An aspartate lodged between arginines is the most distinctive residue on this helical face of the CRISPR-associated endoribonuclease Cas2, from the TACK group. The binder is a nanobody, numbered sequentially along its chain, as is the target.

Target: MFSVFYLRTLVFYDLSDDKRRSRLRDHLRSYGLRRIQYSGFIGDINPHDRHLLAIEVRKFIREERESVYIVPLCNRCVRLCKIISAKPVSIVEESEVEVV

Starting nanobody: QVQLQESGGGLVQPGGSLRLSCTASESIIRVFIMGWYRQISGKERELVARIYFRNSNTDYSDSVKGRFTITRDNTKNTVYLQMNSLKRGDTAVYYCNAQAFLSDDYLEIWGQGTQVTVSS

Computed backbone of the complex, before any changes:
């Protein structure tokens, strides 16, 4: 019997400081989450890691209006989700724009 | 107070190899990323390689991929950068970097830098 249960998880944040945002992004990547837009990440994480992440992201919040949202999705909800965008996210986030 | 100790730099001919090491002090409680950045003279500091302690995943810059390998020693809070097939363009000051939590604080720690010179 498998006891570890991964859920697709969205992480959104609103931090006012550029350096703290960059460091939070690195921290999210350490959990295997990938960026899907400026302040949003997605990936599959287990309940233990989701709990630890929730504790750890508090250390990036410094101002009253700043926040981090961690939103796990069940499999049914994942199938219902839609992403509407003009341009797909690439492995290199500024890939073809960066062919400068 | 966390401090980083770097070693292993020096002078080497093109095609040669060097191994850098970086050790975090015993006061580090939870390191989650360690790696190296480099500063080529006249340029901004750039990522070379880093390793994520949680899952051992690695990131490499395109300019070093396939030539450099980052590894860690969990028992000593130490990371190593094996630099093979060195080129003149690899000449730079290499800085160890660590991202960690200490108590309630997020810390980004930089080493003092070690010179790597690739010269004919």
């Amino acid at each position: 019997m498998f006891s570890v249960f991964y859920l697709r998880t969205l992480v959104f944040y609103d931090l006012s400081d550029d350096k703290r945002r960059s460091r939070l992004r690195d921290h999210l990547r350490s959990y295997g989450l990938r960026r899907i837009q400026y302040s949003g990440f997605i990936g599959d994480i287990n309940p233990h890691d989701r709990h630890l992440l929730a504790i750890e992201v508090r250390k990036f919040i410094r101002e009253e209006r700043e926040s981090v949202y961690i939103v796990p999705l069940c499999n049914r909800c994942v199938r219902l989700c839609k992403i509407i965008s003009a341009k797909p996210v690439s492995i290199v986030e500024e890939s073809e724009v960066e062919v400068v | 107070q966390v401090q980083l100790q770097e070693s292993g730099g020096g002078l080497v001919q093109p095609g040669g190899s060097l191994r850098l090491s970086c050790t975090a002090s015993e006061s580090i409680i939870r390191v989650f990323i360690m790696g190296w950045y480099r500063q080529i003279s006249g340029k901004e500091r750039e990522l070379v390689a880093r390793i994520y302690f949680r899952n051992s995943n690695t990131d490499y810059s395109d300019s070093v991929k396939g030539r450099f390998t980052i590894t860690r020693d969990n028992t000593k809070n130490t990371v190593y950068l094996q630099m093979n097939s060195l080129k003149r363009g690899d000449t730079a000051v290499y800085y160890c970097n660590a991202q960690a939590f200490l108590s309630d604080d997020y810390l980004e720690i930089w080493g003092q830098g070690t010179q790597v010179t690739v010269s004919s």

That aspartate, Asp26, shares a helix with Arg23, His27, Arg29, Ser30 and Tyr31, while another helical stretch supplies Asp49, Glu56, Lys59 and Phe60. All structures and binding effects here are computed, not measured. Each mutant is built on the reference, the best design up to that point, and mutations always refer to the binder.

## Mutant 1

In I28N+Y52F+E108D, the binder's Ile28 has no steady partner, Tyr52 lies against the target's Arg29 and Ser30, and Glu108 pairs with its Arg23. Carrying these mutations, the binder is predicted to bind about like the reference, which stays. Phe52 and Asp108 keep the old contacts, and Asn28 remains idle. The binder's Asp59 gains a salt bridge to Arg29, while its Phe101 leaves the target's Phe60.

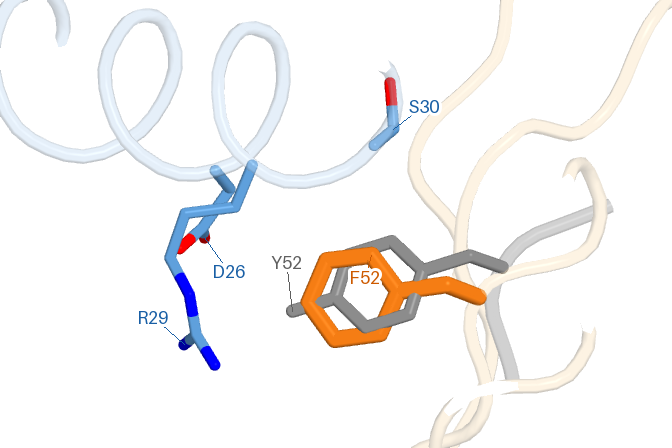
Y52F beside Asp26, Arg29 and Ser30, with the old side chain gray, the new one orange and target residues blue. In every panel, a dashed line is a polar contact in that particular model; a bond that most other predictions lack is treated as absent in the text.

## Mutant 2

F32Y+Y52F+E108D repeats two of those mutations and alters Phe32 in CDR1, which rests on the target's His27. It yields a binder predicted to grip more firmly, and all three carry forward. Tyr32 stays on His27, Phe52 and Asp108 retain their partners, and the binder's Asp59 again reaches Arg29. The new hydroxyl at 32 may help, but I28N is also absent, so the comparison is not clean.

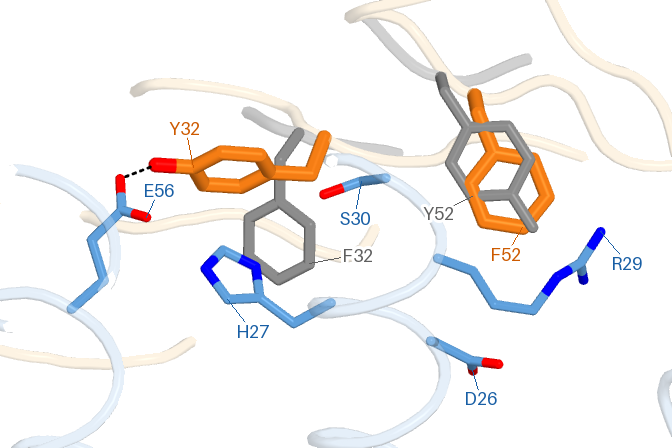
Y52F and F32Y with the target's Asp26, His27, Arg29, Ser30 and Glu56.

## Mutant 3

R50N+F52Y+F101Y alters Arg50, which pairs with the target's Asp26 despite nearby Arg23 and Arg29; Phe52, on Arg29 and Ser30; and Phe101, against His27, Glu56, Lys59 and Phe60. The set seems, in the model, highly unfavorable to binding. No reliable pose emerges. Losing the charge opposite Asp26 or adding a hydroxyl at 101 could each be responsible.

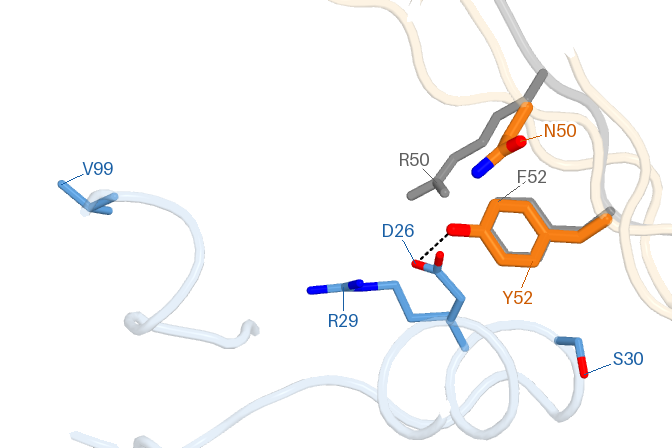
F52Y and R50N near the target's Asp26, Arg29 and Ser30.

## Mutant 4

N55I replaces a CDR2 asparagine that only grazes the target's Arg29, Ser30 and Gly32. After N55I, the binder is predicted to bind much tighter, and it becomes the reference. Ile55 touches those residues just as lightly. Elsewhere, the binder's Tyr32 settles on Tyr31 and its Asp105 pairs with Lys59, though its Tyr106 loses a hydrogen bond to Arg23. Local contacts don't explain the gain; perhaps isoleucine helps seat the loop.

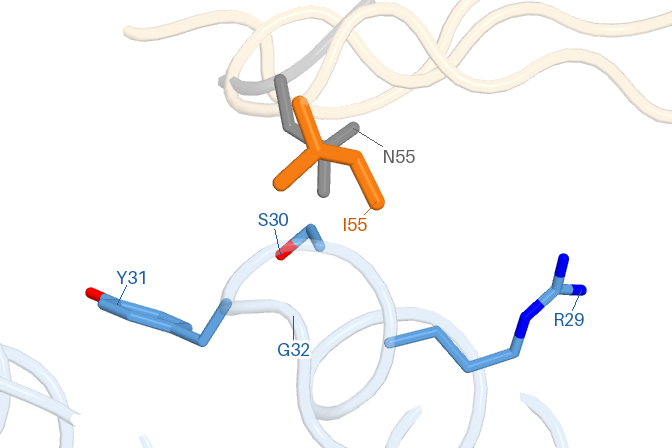
N55I beside the target's Arg29, Ser30, Tyr31 and Gly32.

## Mutant 5

I55T puts a smaller, polar side chain at that light contact with the target's Arg29, Ser30 and Gly32. Once it is introduced, the predicted interaction weakens. Thr55 brushes the same residues, but the binder's Asp105 loses Lys59 and its Gln99 leaves Arg23. Threonine is beta-branched like isoleucine, so branching alone appears insufficient.

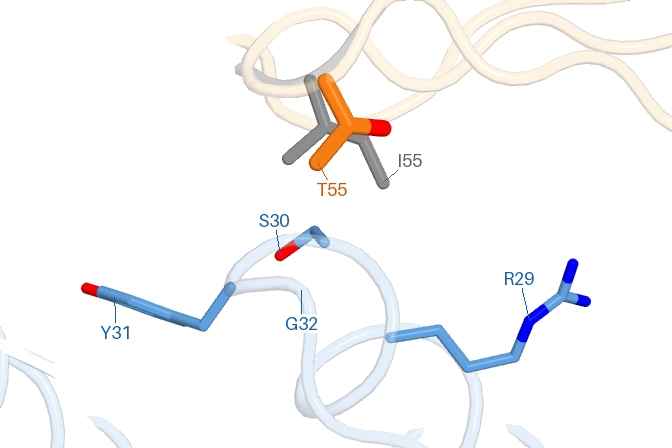
I55T beside the target's Arg29, Ser30, Tyr31 and Gly32.

## Mutant 6

F101Y+D104E+D105F reworks CDR3, where Phe101 lies on the target's His27, Glu56 and Lys59, Asp104 skims its Ile55 and Lys59, and Asp105 pairs with Lys59. Carrying these, the binder is expected to bind far worse. Tyr101 keeps only Glu56, Glu104 hardly reaches Lys59, and Phe105 leans on that lysine without compensating its charge. The binder's Tyr106 also leaves Arg23. Lost packing and a lost salt bridge probably both matter.

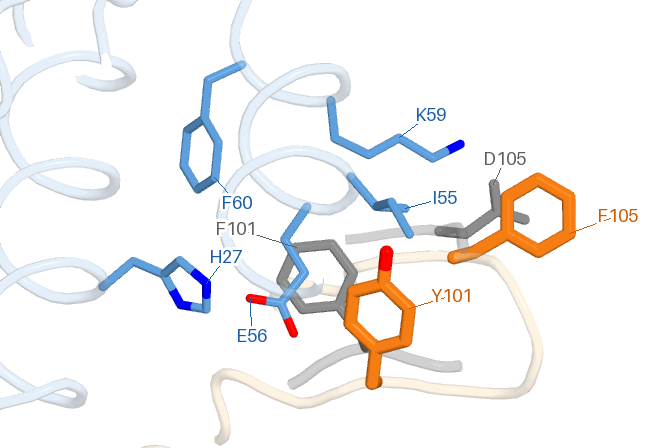
F101Y and D105F among the target's His27, Ile55, Glu56, Lys59 and Phe60.

## Mutant 7

In R30E+F52Y+I55V, the binder's Arg30 starts out paired with Glu56, its Phe52 covers Asp26, Arg29 and Ser30, and its Ile55 skims the end of that helix. The mutations yield a much weaker predicted grip. Glu30 finds no lasting partner, Tyr52 loses Asp26, and Val55 stays peripheral. The binder's Tyr32 also loses its hydrogen bond to Glu56 and some packing. Reversing the charge opposite Glu56 is a likely cause, though not an isolated one.

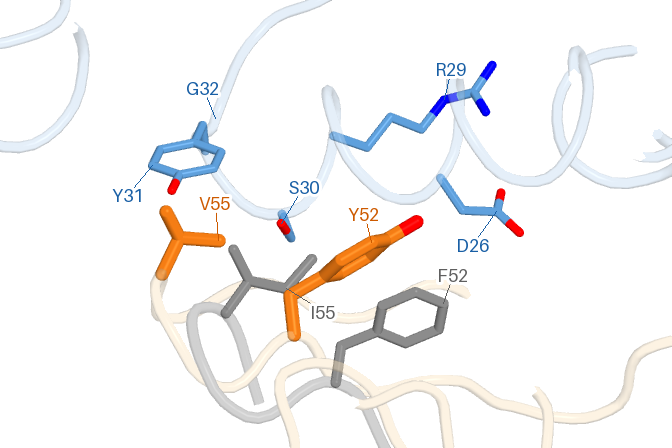
F52Y and I55V with the target's Asp26, Arg29, Ser30, Tyr31 and Gly32.

## Mutant 8

I33N+D59E+D108E changes Ile33, which sits against the target's Asp26, and lengthens the aspartates paired with its Arg29 and Arg23. The combination seems very unfavorable to predicted binding, and the model cannot place the binder with confidence. Both acids keep their charge, and the starting design accommodates Glu108, so suspicion falls on lost packing at 33 or altered reach at 59.

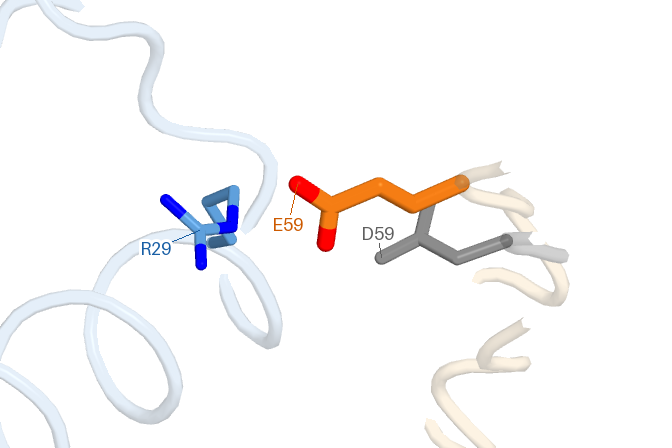
D59E opposite the target's Arg29.

## Mutant 9

Y32N removes a ring that lies across the target's His27, Ser30 and Tyr31 and hydrogen-bonds to Glu56. After Y32N, the binder is predicted to bind more loosely. Asn32 offers only a hydrogen bond to His27, and the binder's Phe101 slips off Lys59. A small polar group apparently cannot replace the ring's broad surface.

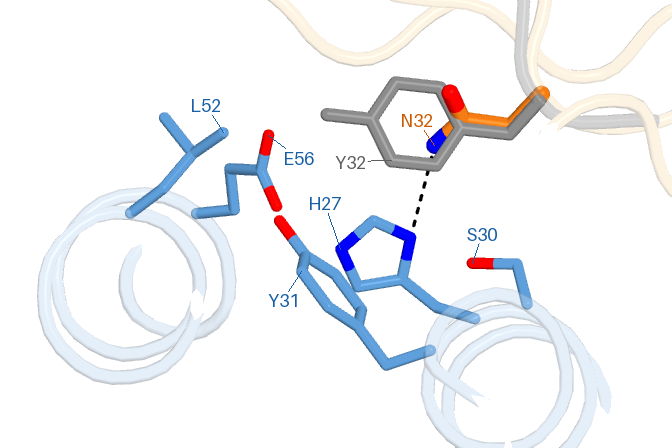
Y32N with the target's His27, Ser30, Tyr31, Leu52 and Glu56.

## Mutant 10

R54N shortens the CDR2 arginine that runs along the target's Ser30 and Tyr31 to pair with Asp49. Once it is introduced, the modelled interaction weakens sharply. Asn54 merely grazes Ser30. Arginine presumably serves twice here, packing with its long stem and delivering a charge at the tip.

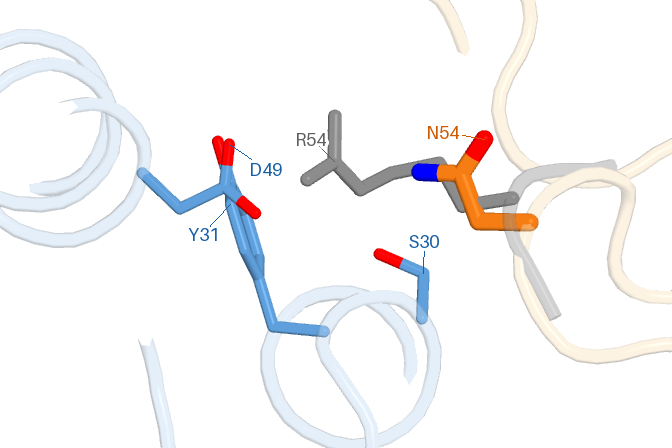
R54N facing the target's Ser30, Tyr31 and Asp49.

## Mutant 11

I55Y puts a large ring where isoleucine lightly meets the target's Arg29, Ser30 and Gly32. Carrying it, the binder is predicted to bind far worse. Tyr55 does press on the target's Tyr31 and Gly32, but the binder's Tyr32 loses Tyr31 and its Asp105 loses Lys59. Extra contact at this edge seems to cost better contacts elsewhere.

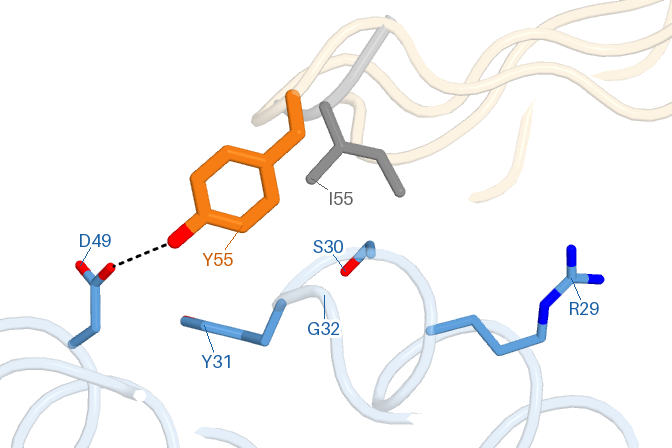
I55Y near the target's Arg29, Ser30, Tyr31, Gly32 and Asp49.

## Mutant 12

I33R+D59Y+Q99W replaces Ile33, on the target's Asp26; Asp59, paired with Arg29; and Gln99, which touches Arg23 and Asp26 and hydrogen-bonds to the latter. This yields a far weaker predicted grip, with no dependable pose. Arginine and tryptophan may crowd the space around Asp26, and tyrosine cannot balance Arg29's charge, but these effects are inseparable here.

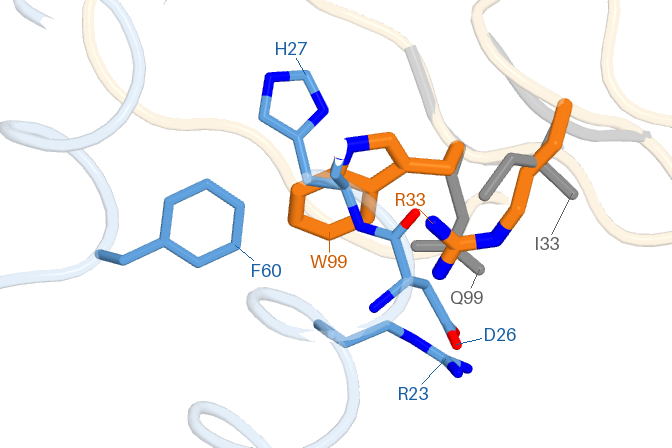
Q99W and I33R, laid onto the reference's pose, with the target's Arg23, Asp26, His27 and Phe60.

## Mutant 13

R54A trims to a methyl group the arginine spanning the target's Ser30, Tyr31 and Asp49. It seems strongly unfavorable to binding in the model. Ala54 scarcely reaches Ser30 and the pose shifts, breaking the binder's links from Gln99 to Asp26 and from Asp105 to Lys59. Together with R54N, this suggests that Arg54 anchors one end of the interface.

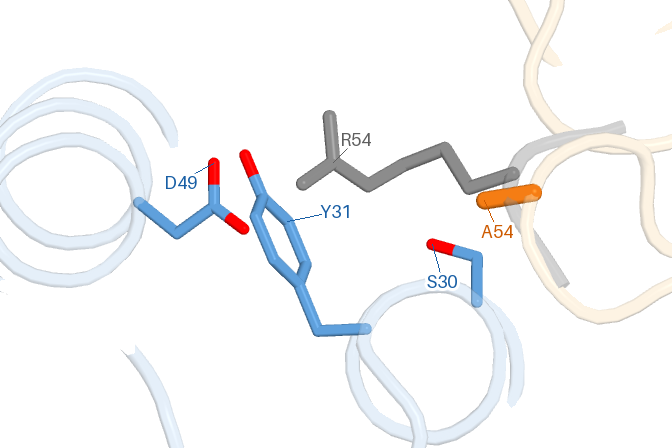
R54A facing the target's Ser30, Tyr31 and Asp49.

## Mutant 14

Y106Q replaces the CDR3 ring lying against the target's Arg23 and Phe60. After this mutation, the binder is expected to bind much more loosely. Gln106 keeps only Phe60, and the binder's Gln99 lets go of Arg23 and its hydrogen bond to Asp26. A flat aromatic face suits both arginine and phenylalanine, and may also steady the loop.

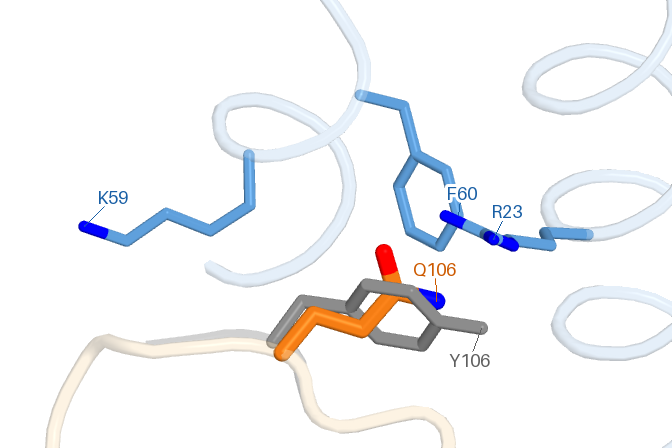
Y106Q with the target's Arg23, Lys59 and Phe60.

## Mutant 15

Y32K offers a positive charge in place of the tyrosine touching the target's His27, Ser30, Tyr31 and Glu56. Once it is introduced, the predicted interaction weakens. Lys32 does form a salt bridge with Glu56, but the ring's packing disappears, and the binder's Arg54 lifts off Ser30 and Tyr31. The ion pair apparently does not repay those losses.

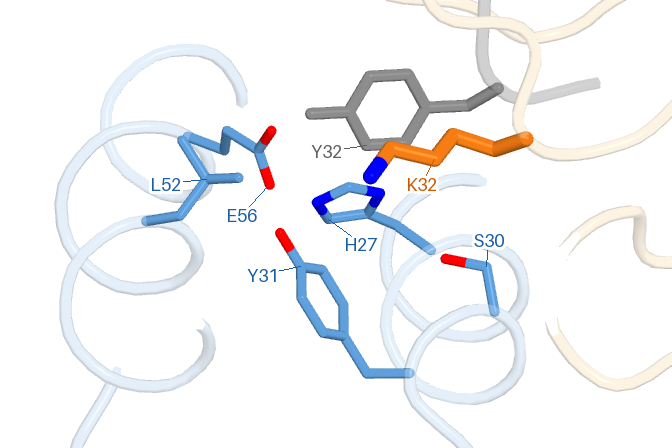
Y32K with the target's His27, Ser30, Tyr31, Leu52 and Glu56.

## Mutant 16

I55R brings a long, charged side chain to the binder's glancing contact with Arg29, Ser30 and Gly32. Carrying it, the binder is predicted to bind much worse. Arg55 hydrogen-bonds to the target's Tyr31 backbone and rests on Gly32, yet the binder's Tyr32, Gln99 and Asp105 all lose contacts. As with tyrosine, a bigger residue here seems to unsettle the wider fit.

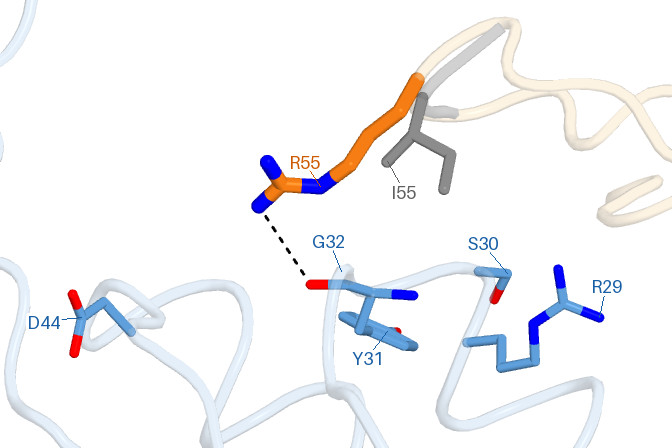
I55R near the target's Arg29, Ser30, Tyr31, Gly32 and Asp44.

## Mutant 17

Y32L substitutes an aliphatic group for the ring that covers the target's His27, Ser30 and Tyr31 and reaches Glu56. It yields a binder with a far weaker predicted grip. Leu32 only brushes His27 and Ser30, while the binder's Phe101 leaves Lys59 and its Tyr106 leaves Arg23. Leucine supplies neither the ring nor the polar bond that asparagine and lysine manage, which may explain the larger drop.

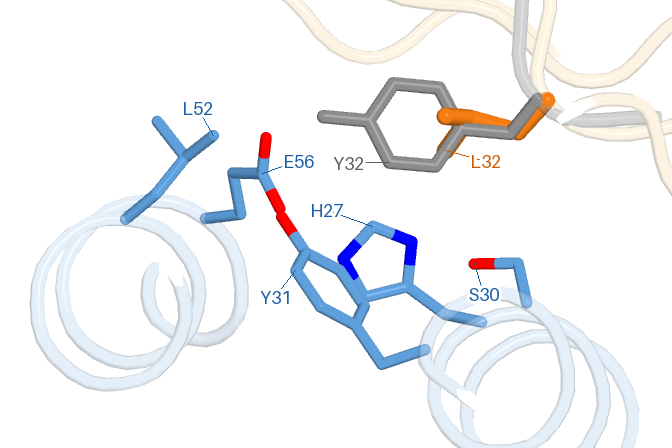
Y32L with the target's His27, Ser30, Tyr31, Leu52 and Glu56.

## Mutant 18

N57Q adds a methylene to a CDR2 asparagine that just reaches the target's Arg29. It seems favorable to predicted binding and is kept. Gln57 touches Arg29 just as faintly, so the contacts leave the gain unexplained.

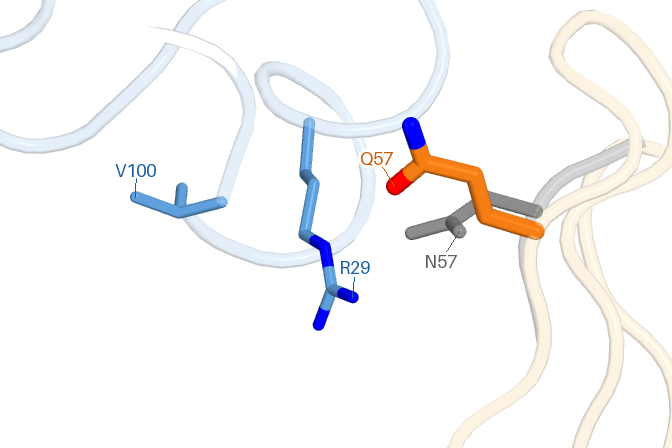
N57Q near the target's Arg29 and Val100.

## What this target wants

The best design is F32Y+Y52F+N55I+N57Q+E108D, with a confidently modelled interface and much better predicted binding than the start.

Final nanobody: QVQLQESGGGLVQPGGSLRLSCTASESIIRVYIMGWYRQISGKERELVARIFFRISQTDYSDSVKGRFTITRDNTKNTVYLQMNSLKRGDTAVYYCNAQAFLSDDYLDIWGQGTQVTVSS

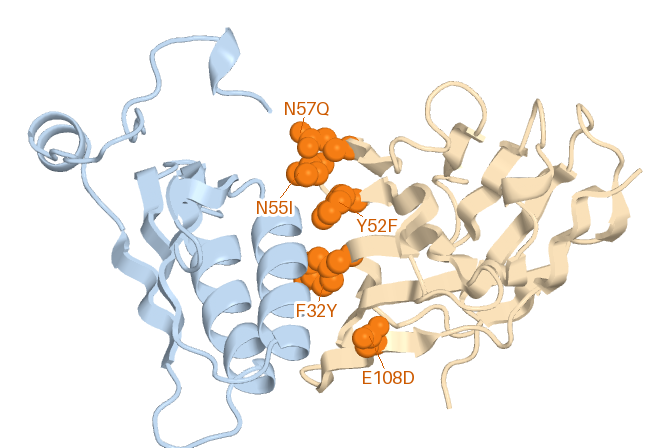
The final complex, with the target pale blue, the binder pale orange and side chains differing from the start as orange spheres.

Single mutations give the clearest guidance. The predictions favor binder Arg54 reaching across Ser30 and Tyr31 to Asp49, Tyr32 covering His27 while bonding to Glu56, and Tyr106 against Arg23 and Phe60. At the edge they prefer a moderately sized hydrophobic residue, isoleucine, at 55, and glutamine over asparagine at 57.

Other preferences rest on modelled contacts and combined mutations. Charges are matched, with binder Arg30 opposite Glu56, Arg50 opposite Asp26, and aspartates at 59, 105 and 108 opposite Arg29, Lys59 and Arg23. The binder's Ile33, Phe52 and Gln99 surround Asp26, and its Phe101 spans both helices.

The predictions argue against shortening the binder's Arg54, giving up its rings at 32 or 106, and placing polar or bulky residues at 55. They also caution against disturbing the charge pairs or crowding the target's Asp26.